Side-chain requirements for a nanobody against a GFA family protein

The site on this GFA family protein from Pleomorphomonadaceae mixes aromatic and sulfur-containing side chains with hydroxyl groups, charges and an acidic C-terminal tail. A binder has to cover the nonpolar surface while compensating the polar groups for the water it displaces.

Target sequence: MTGHVLTGGCLCGSIRYEFDASEAVVDLCHCATCRKSTGGATVAWAQVKPSAFALTRGVPAKYQSSSKGWRHFCGRCGGQLFMSDPAGHSIGVTVGSLDDADAVTLSAHGWDGSRPRWLCLSDDLPRYPADPPYDEVD

Starting nanobody (VHH) sequence: QVQLVESGGGLVQPGGSLRLSCVDSRSSDSIYTMNWYRQAPGKERELVAALSDDGNTYYADSVKGRFTISRDNAKNTVYLQMRDLKPEDTAVYYCNLKILFSRRRTPWGQGTQVTVSS

Here is the predicted structure of the unmutated complex.
Amino acid sequence: MTGHVLTGGCLCGSIRYEFDASEAVVDLCHCATCRKSTGGATVAWAQVKPSAFALTRGVPAKYQSSSKGWRHFCGRCGGQLFMSDPAGHSIGVTVGSLDDADAVTLSAHGWDGSRPRWLCLSDDLPRYPADPPYDEVD
Amino acid sequence: QVQLVESGGGLVQPGGSLRLSCVDSRSSDSIYTMNWYRQAPGKERELVAALSDDGNTYYADSVKGRFTISRDNAKNTVYLQMRDLKPEDTAVYYCNLKILFSRRRTPWGQGTQVTVSS
């Protein structure tokens, strides 16, 4: 199956990546941790398997934001790029670091119970007070 | 994968307290959110509280200020402390874990019954 490869990186260009977006799931996360880590009001994440993701330039700095969660960012310009866990189950790429942010389609809102009251969004997408459902029908 | 086992339910009078426990025996090498749901007879299962690995919390409006979710990592146990219980809190309570950025979650357990009657 031929993938749909998206590219991105930090503001200064020191860190670049690519990933196969053919099975990517994209959600907005309105949680407080996403706001504090990026400084943005909300963060859209493209969720992919680690095997679909590769760094193509540079090595990001990282910060352990929870017992298992690592947030990767450019140590030179501060651009927040992706999040990973040590088990290697998933990679979350910030949509804001994509070269073409319009190349993805948003599927849901997570942690909508924590969304700043002034952030008004009018789409018809599913909204979950905490994590979106991650159930697999297998 | 691992089954989550809920405990700590029971019969209490209105205004009473209970502390529910959820034991997870699986390896904790993934990022996950801990959730408590409840389901009253004839109603859909609803999320009442959630706690992310990095400390974000959610409480349903109906329980905010009365319920507290917490976690003891050393014991792989999630707690739901319920105070000022009301008859409308009567339900079977289930815990569930959701792994960050994963399409997997643990199967539902049998739950623990909480009954608040005058």

All structures and binding outcomes described here come from computation, not measurement. Each candidate is made from, and compared with, the parent sequence, meaning the best design up to that point. Numbering is sequential along each chain rather than by an antibody scheme, and residues belong to the binder unless assigned to the target.

Candidate 1. In simulations of the complex, Asp53Gln/Asn56Tyr binds far less favorably than the parent sequence. In the parent's CDR2 loop, Asp53 hydrogen-bonds to target Ser66, Ser67 and Lys68, and Asn56 to target Ala32 and Thr33. The variant cannot be placed reliably on the target. Larger side chains may disrupt this polar network, but the two mutations cannot be judged separately.

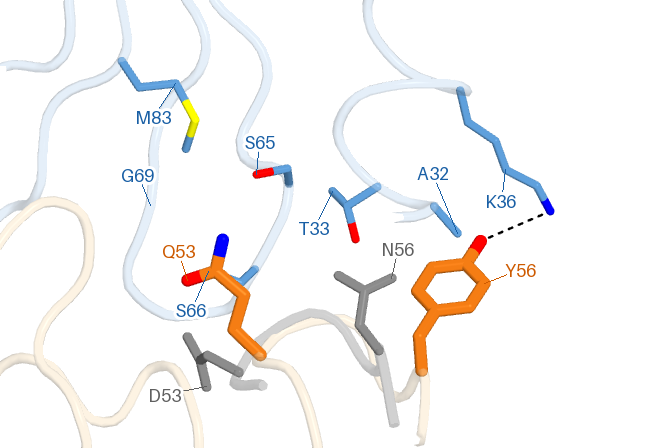
Asp53Gln/Asn56Tyr near target Ala32, Thr33, Ser65 and Ser66, with old side chains in gray, new ones in orange and target residues in blue. Here and below, any dashes link polar atoms that lie close in one sampled model; only those that persist from model to model count as bonds in the text.

Candidate 2. Ser30Trp is predicted to preserve affinity. The CDR1 serine hydrogen-bonds to target His89, whereas tryptophan rests against that histidine. One interaction appears to substitute for the other, and the parent sequence is kept.

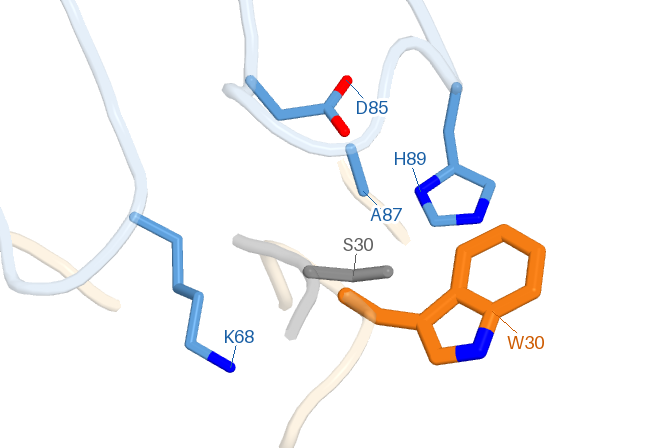
Ser30Trp with target Lys68, Asp85, Ala87 and His89.

Candidate 3. Ala50Tyr is flagged in the models as probably much looser in binding than the parent sequence. The small CDR2 alanine only grazes target Trp111 and Ala130, and there may be no room for a phenol ring. No dependable structure of the variant complex emerges to confirm this.

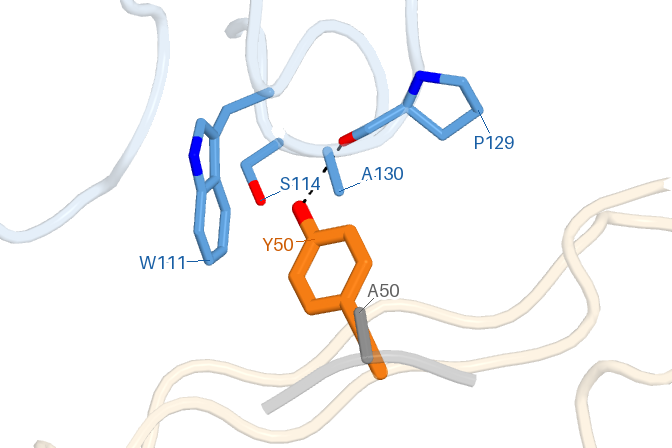
Ala50Tyr with target Trp111, Ser114, Pro129 and Ala130.

Candidate 4. Ile31Met greatly improves predicted affinity and enters the parent sequence. Methionine keeps this CDR1 position's contacts with target Lys68, Gly69 and Asp85 and also reaches target Ser84. Its longer, unbranched chain probably follows the surface better than β-branched isoleucine. Elsewhere, Asn56 and Phe101 gain contact with target Thr33 and Ile91 respectively, while Asp53 loses its hydrogen bond to target Ser67 and Leu100 leaves target Met83.

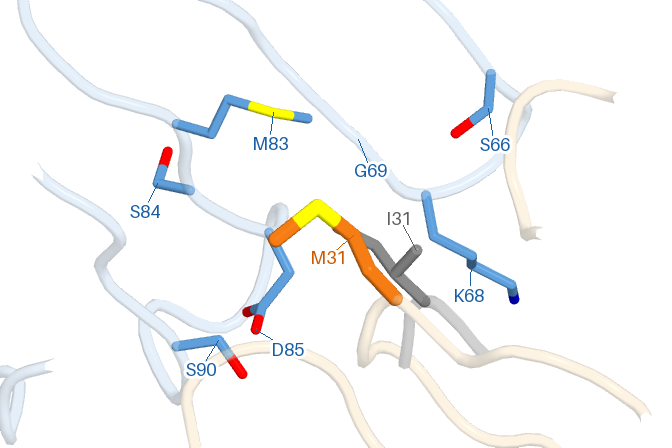
Ile31Met with target Lys68, Gly69, Met83, Ser84 and Asp85.

Candidate 5. For Pro107Asn, computed binding is judged far worse than that of the parent sequence. The CDR3 proline lies against target Glu136, but asparagine finds no lasting partner, and added hydrogen bonds at Asp53 do not compensate. The rigid proline ring may also help to hold the loop in shape.

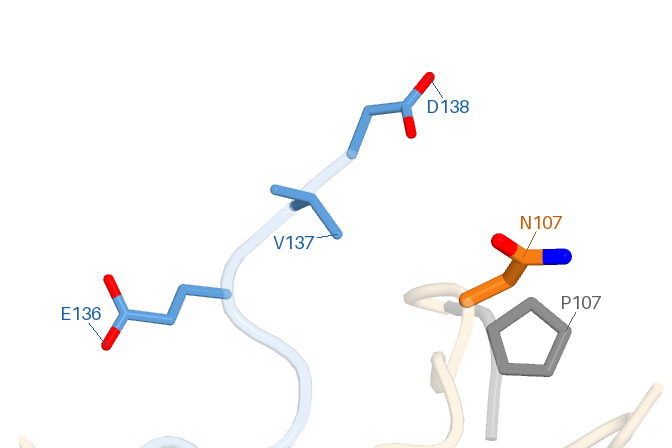
Pro107Asn with target Glu136, Val137 and Asp138.

Candidate 6. In simulations, Ser27Gly/Ser30Asn binds much less favorably than the parent sequence. Within CDR1, position 27 makes no persistent contact before or after, and position 30 only brushes the target. Met31 loses contact with target Ser84, and Asn56 sits less closely against target Thr33. Glycine may loosen the loop, but contacts at the mutated positions do not explain the loss.

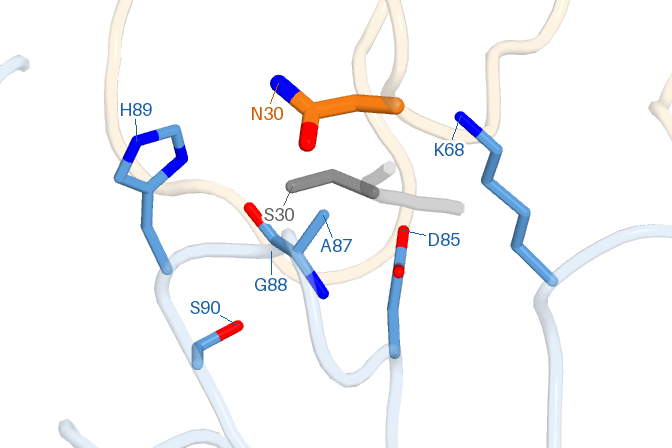
Ser30Asn with target Lys68, Asp85, Ala87, Gly88 and His89.

Candidate 7. Asp54Glu/Leu100Arg is predicted to enhance affinity, and both mutations join Met31 in the parent sequence. In CDR2, Glu54 retains the salt bridge to target Arg71 and the hydrogen bond to target Thr33. Longer by one methylene, it also hydrogen-bonds to target Ser65 and touches target Met83. In CDR3, Arg100 keeps the backbone hydrogen bond to target Ser90 and adds contact with target Met83, although it brings a like charge near target Arg71. Either mutation, or both, could account for the gain.

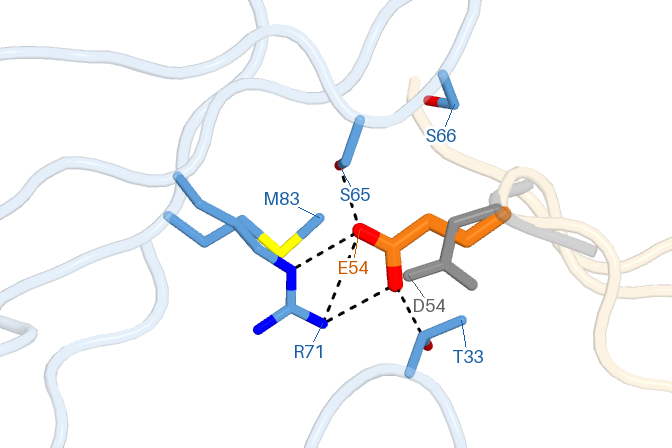
Asp54Glu with target Thr33, Ser65, Arg71 and Met83.

Candidate 8. Asn56Gln/Phe101Asn probably binds more loosely than the parent sequence, according to the models. Gln56 gives up the hydrogen bonds to target Thr33 and forms one to target Ser114. In CDR3, Phe101 covers target Trp45, Gln47, Met83, Ile91 and Gly92, whereas asparagine lies against target Gly88 and Ser90. Both the lost hydrogen bonds and the vacated, largely nonpolar patch are plausible causes.

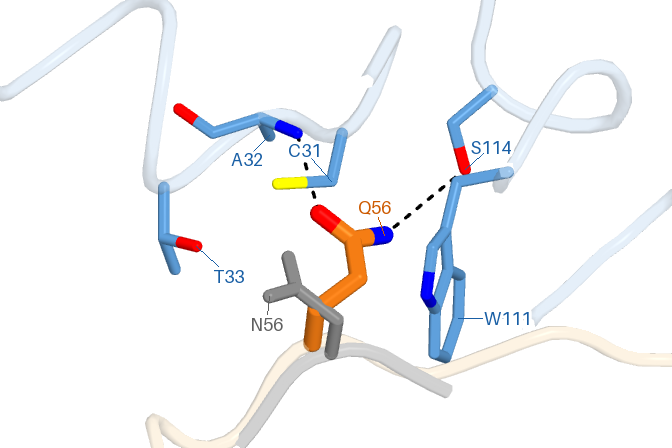
Asn56Gln with target Cys31, Ala32, Thr33, Trp111 and Ser114.

Candidate 9. Compared with the parent sequence, Asp53Tyr/Glu54Asp is computed to bind far worse. Tyr53 exchanges a hydrogen bond to target Ser66 for contact with target Lys68 and Met83. Asp54 preserves the salt bridge but no longer reaches target Ser65 or Met83, and Asn56 loses part of its hold on target Thr33. The CDR2 network appears to weaken at several points together.

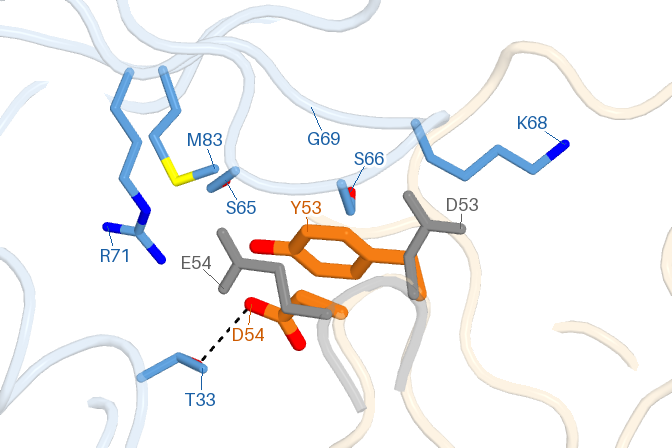
Asp53Tyr/Glu54Asp with target Thr33, Ser65, Ser66, Lys68, Arg71 and Met83.

Candidate 10. Asp29Phe/Asn56Asp is judged worse than the parent sequence in predicted binding. Asp29 in CDR1 touches target Ala87, while phenylalanine makes no stable contact. Asp56 keeps the hydrogen-bond partners of asparagine, but Glu54 loses its bond to target Thr33 and Ser30 its bond to target His89. An unpartnered ring or another negative charge in the already acidic CDR2 could be responsible.

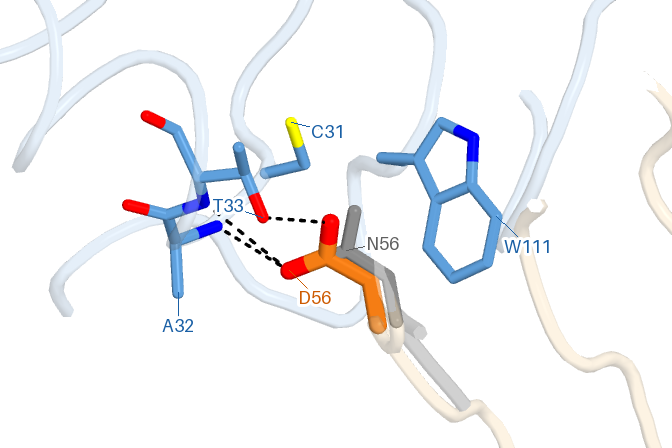
Asn56Asp with target Cys31, Ala32, Thr33 and Trp111.

Candidate 11. In simulations, Tyr58Phe binds about as favorably as the parent sequence, which is retained. The CDR2 ring stays against target Pro129 but loses contact with target Trp111. The tyrosine hydroxyl therefore seems to contribute little.

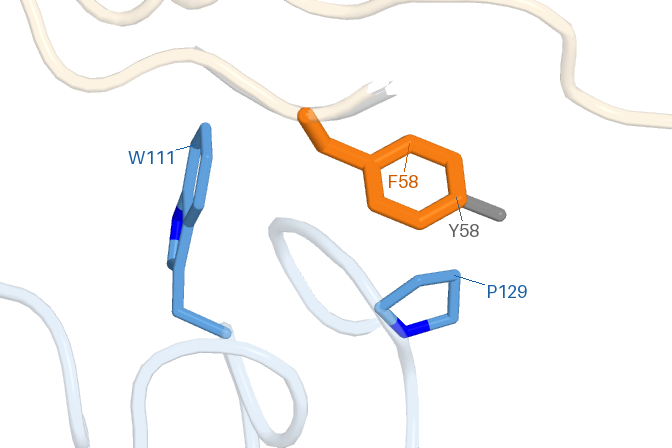
Tyr58Phe with target Trp111 and Pro129.

Candidate 12. Asp53Tyr/Tyr58Trp is predicted to lower affinity. Tyr53 again touches target Met83 and forfeits the hydrogen bond to target Ser66. Trp58 adds contact with target Gly113, and Arg100 gains a salt bridge to target Asp27, but these do not suffice. Together with candidates 1 and 9, this suggests that position 53 suits a short polar residue, although it is never mutated alone.

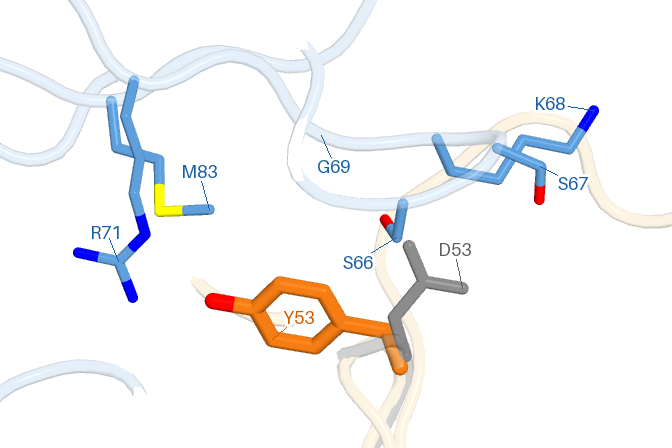
Asp53Tyr with target Ser66, Ser67, Lys68 and Met83.

Candidate 13. Thr57Val is probably indistinguishable from the parent sequence in modelled binding and is not adopted. Threonine and valine are similar in shape, and both only skim target Trp111 from CDR2. Tyr58 loses its contact with that tryptophan, again at no evident cost.

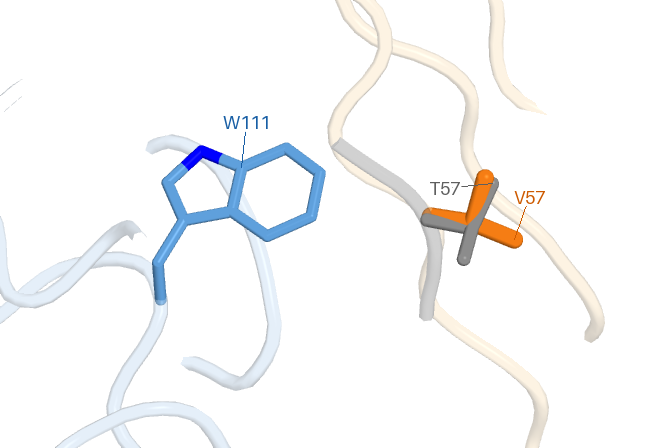
Thr57Val with target Trp111.

Candidate 14. Thr57Val/Phe101Gln weakens predicted affinity. Val57 remains peripheral, while Gln101 abandons the patch around target Trp45 and Ile91 for target Ser90, to which Arg100 loses its backbone hydrogen bond. Because Thr57Val alone is neutral, Phe101Gln is the likely cause. A polar amide is presumably a poor replacement for a phenyl ring on this surface.

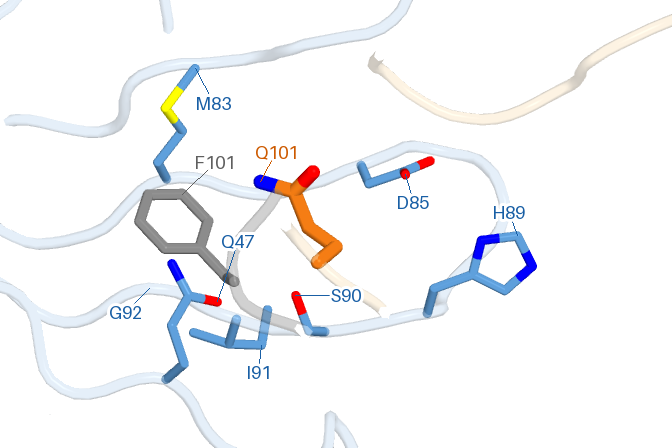
Phe101Gln with target Gln47, Met83, Ser90, Ile91 and Gly92.

Candidate 15. For Ile99Leu, computed binding is judged about equivalent, and the parent sequence stands. Leucine reaches target Ser90 from a CDR3 position that had no consistent contact, while Arg103 loses its backbone hydrogen bond with target Glu136. The gains and losses may cancel.

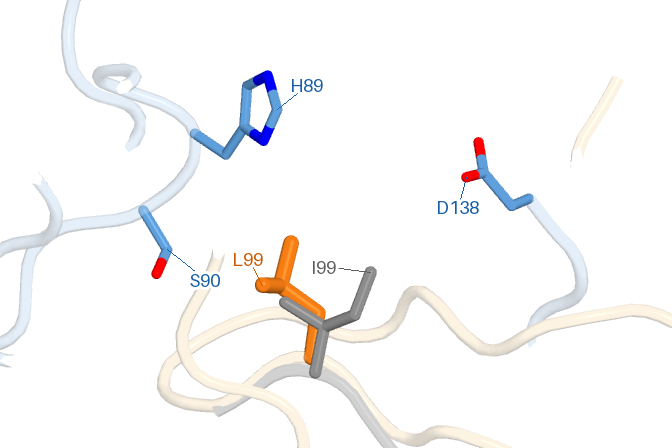
Ile99Leu with target His89, Ser90 and Asp138.

Candidate 16. In simulations, Arg105Met binds about as favorably as the parent sequence and is not carried forward. Arg105 in CDR3 hydrogen-bonds to the backbone of target Pro133, Glu136 and Asp138. Methionine keeps only the backbone-to-backbone bond with target Glu136. A positive charge here thus appears dispensable, despite the acidity of the target's tail.

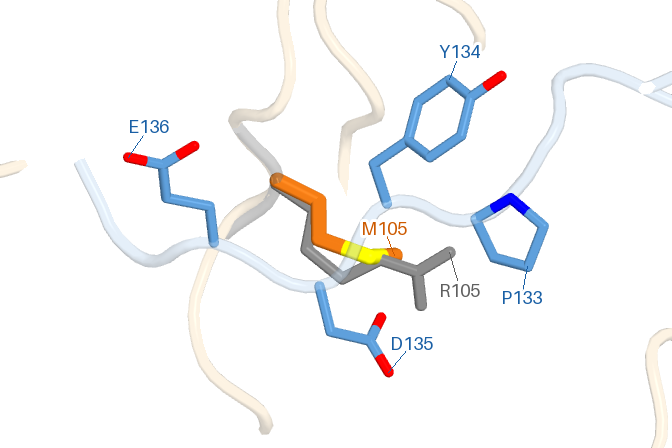
Arg105Met with target Pro133, Tyr134, Asp135 and Glu136.

Candidate 17. Glu54Asn/Phe101Asp is predicted to lower affinity sharply. Neutral Asn54 lacks the salt bridge to target Arg71 and the hydrogen bonds to target Thr33 and Ser65. Asp101 hydrogen-bonds to target His89, but loses the ring's nonpolar contacts and places a negative charge near target Asp85. Both changes look costly, and their shares cannot be separated.

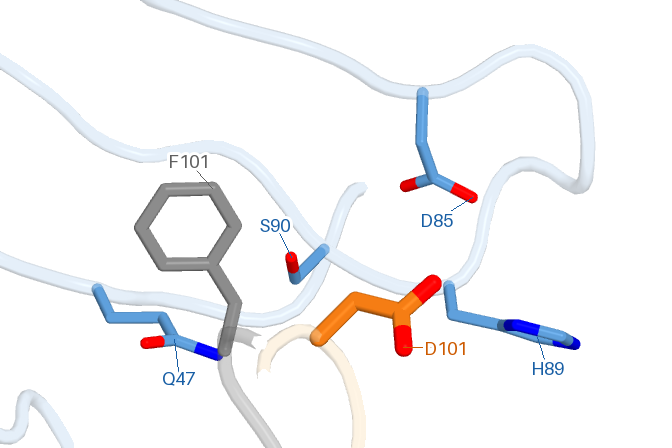
Phe101Asp with target Gln47, Asp85, His89 and Ser90, the old binder superimposed on the new pose.

Candidate 18. Phe101Lys is flagged in the models as probably far looser in binding than the parent sequence. Lysine loses all of the ring's contacts and only grazes target Ser90, and the nanobody shifts on the target. This single mutation isolates position 101 and suggests that a flexible, charged chain cannot anchor the loop as the ring does.

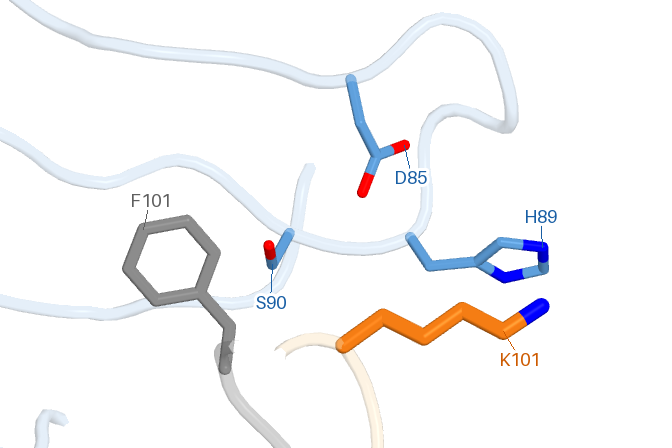
Phe101Lys with target Asp85, His89 and Ser90, the old binder superimposed on the new pose.

The best design overall is candidate 7, which carries Ile31Met/Asp54Glu/Leu100Arg. It is predicted to bind far better than the starting nanobody, and its interface is modelled with confidence.

Final sequence: QVQLVESGGGLVQPGGSLRLSCVDSRSSDSMYTMNWYRQAPGKERELVAALSDEGNTYYADSVKGRFTISRDNAKNTVYLQMRDLKPEDTAVYYCNLKIRFSRRRTPWGQGTQVTVSS

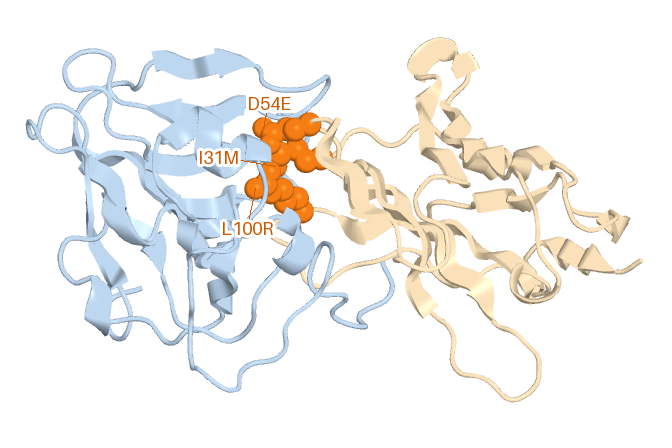
The whole final complex, with the target in pale blue, the binder in pale orange and the side chains that differ from the start as orange spheres.

Against this target, the predictions favor two nonpolar anchors on the binder. One is a flexible methionine at position 31, lying along target Lys68, Gly69 and Met83 to Asp85. The other is a phenyl ring at position 101, covering target Trp45, Met83 and Ile91. In CDR2 they favor polar side chains of matched length: Asp53 for target Ser66, Asn56 for target Ala32 and Thr33, and Glu54 for target Ser65 and Arg71. These preferences rest on paired mutations, and Glu54 shares its gain with Arg100. Proline is preferred to asparagine at position 107, beside the target's tail.

The predictions disfavor polar or charged residues at position 101, a bulky ring at position 50 and, less certainly, larger residues at 53 and 56 or a shorter one at 54. The pairs Ser27Gly/Ser30Asn and Asp29Phe/Asn56Asp are also disfavored. Positions 30, 57, 58, 99 and 105 tolerate the single mutations tried, with no predicted benefit.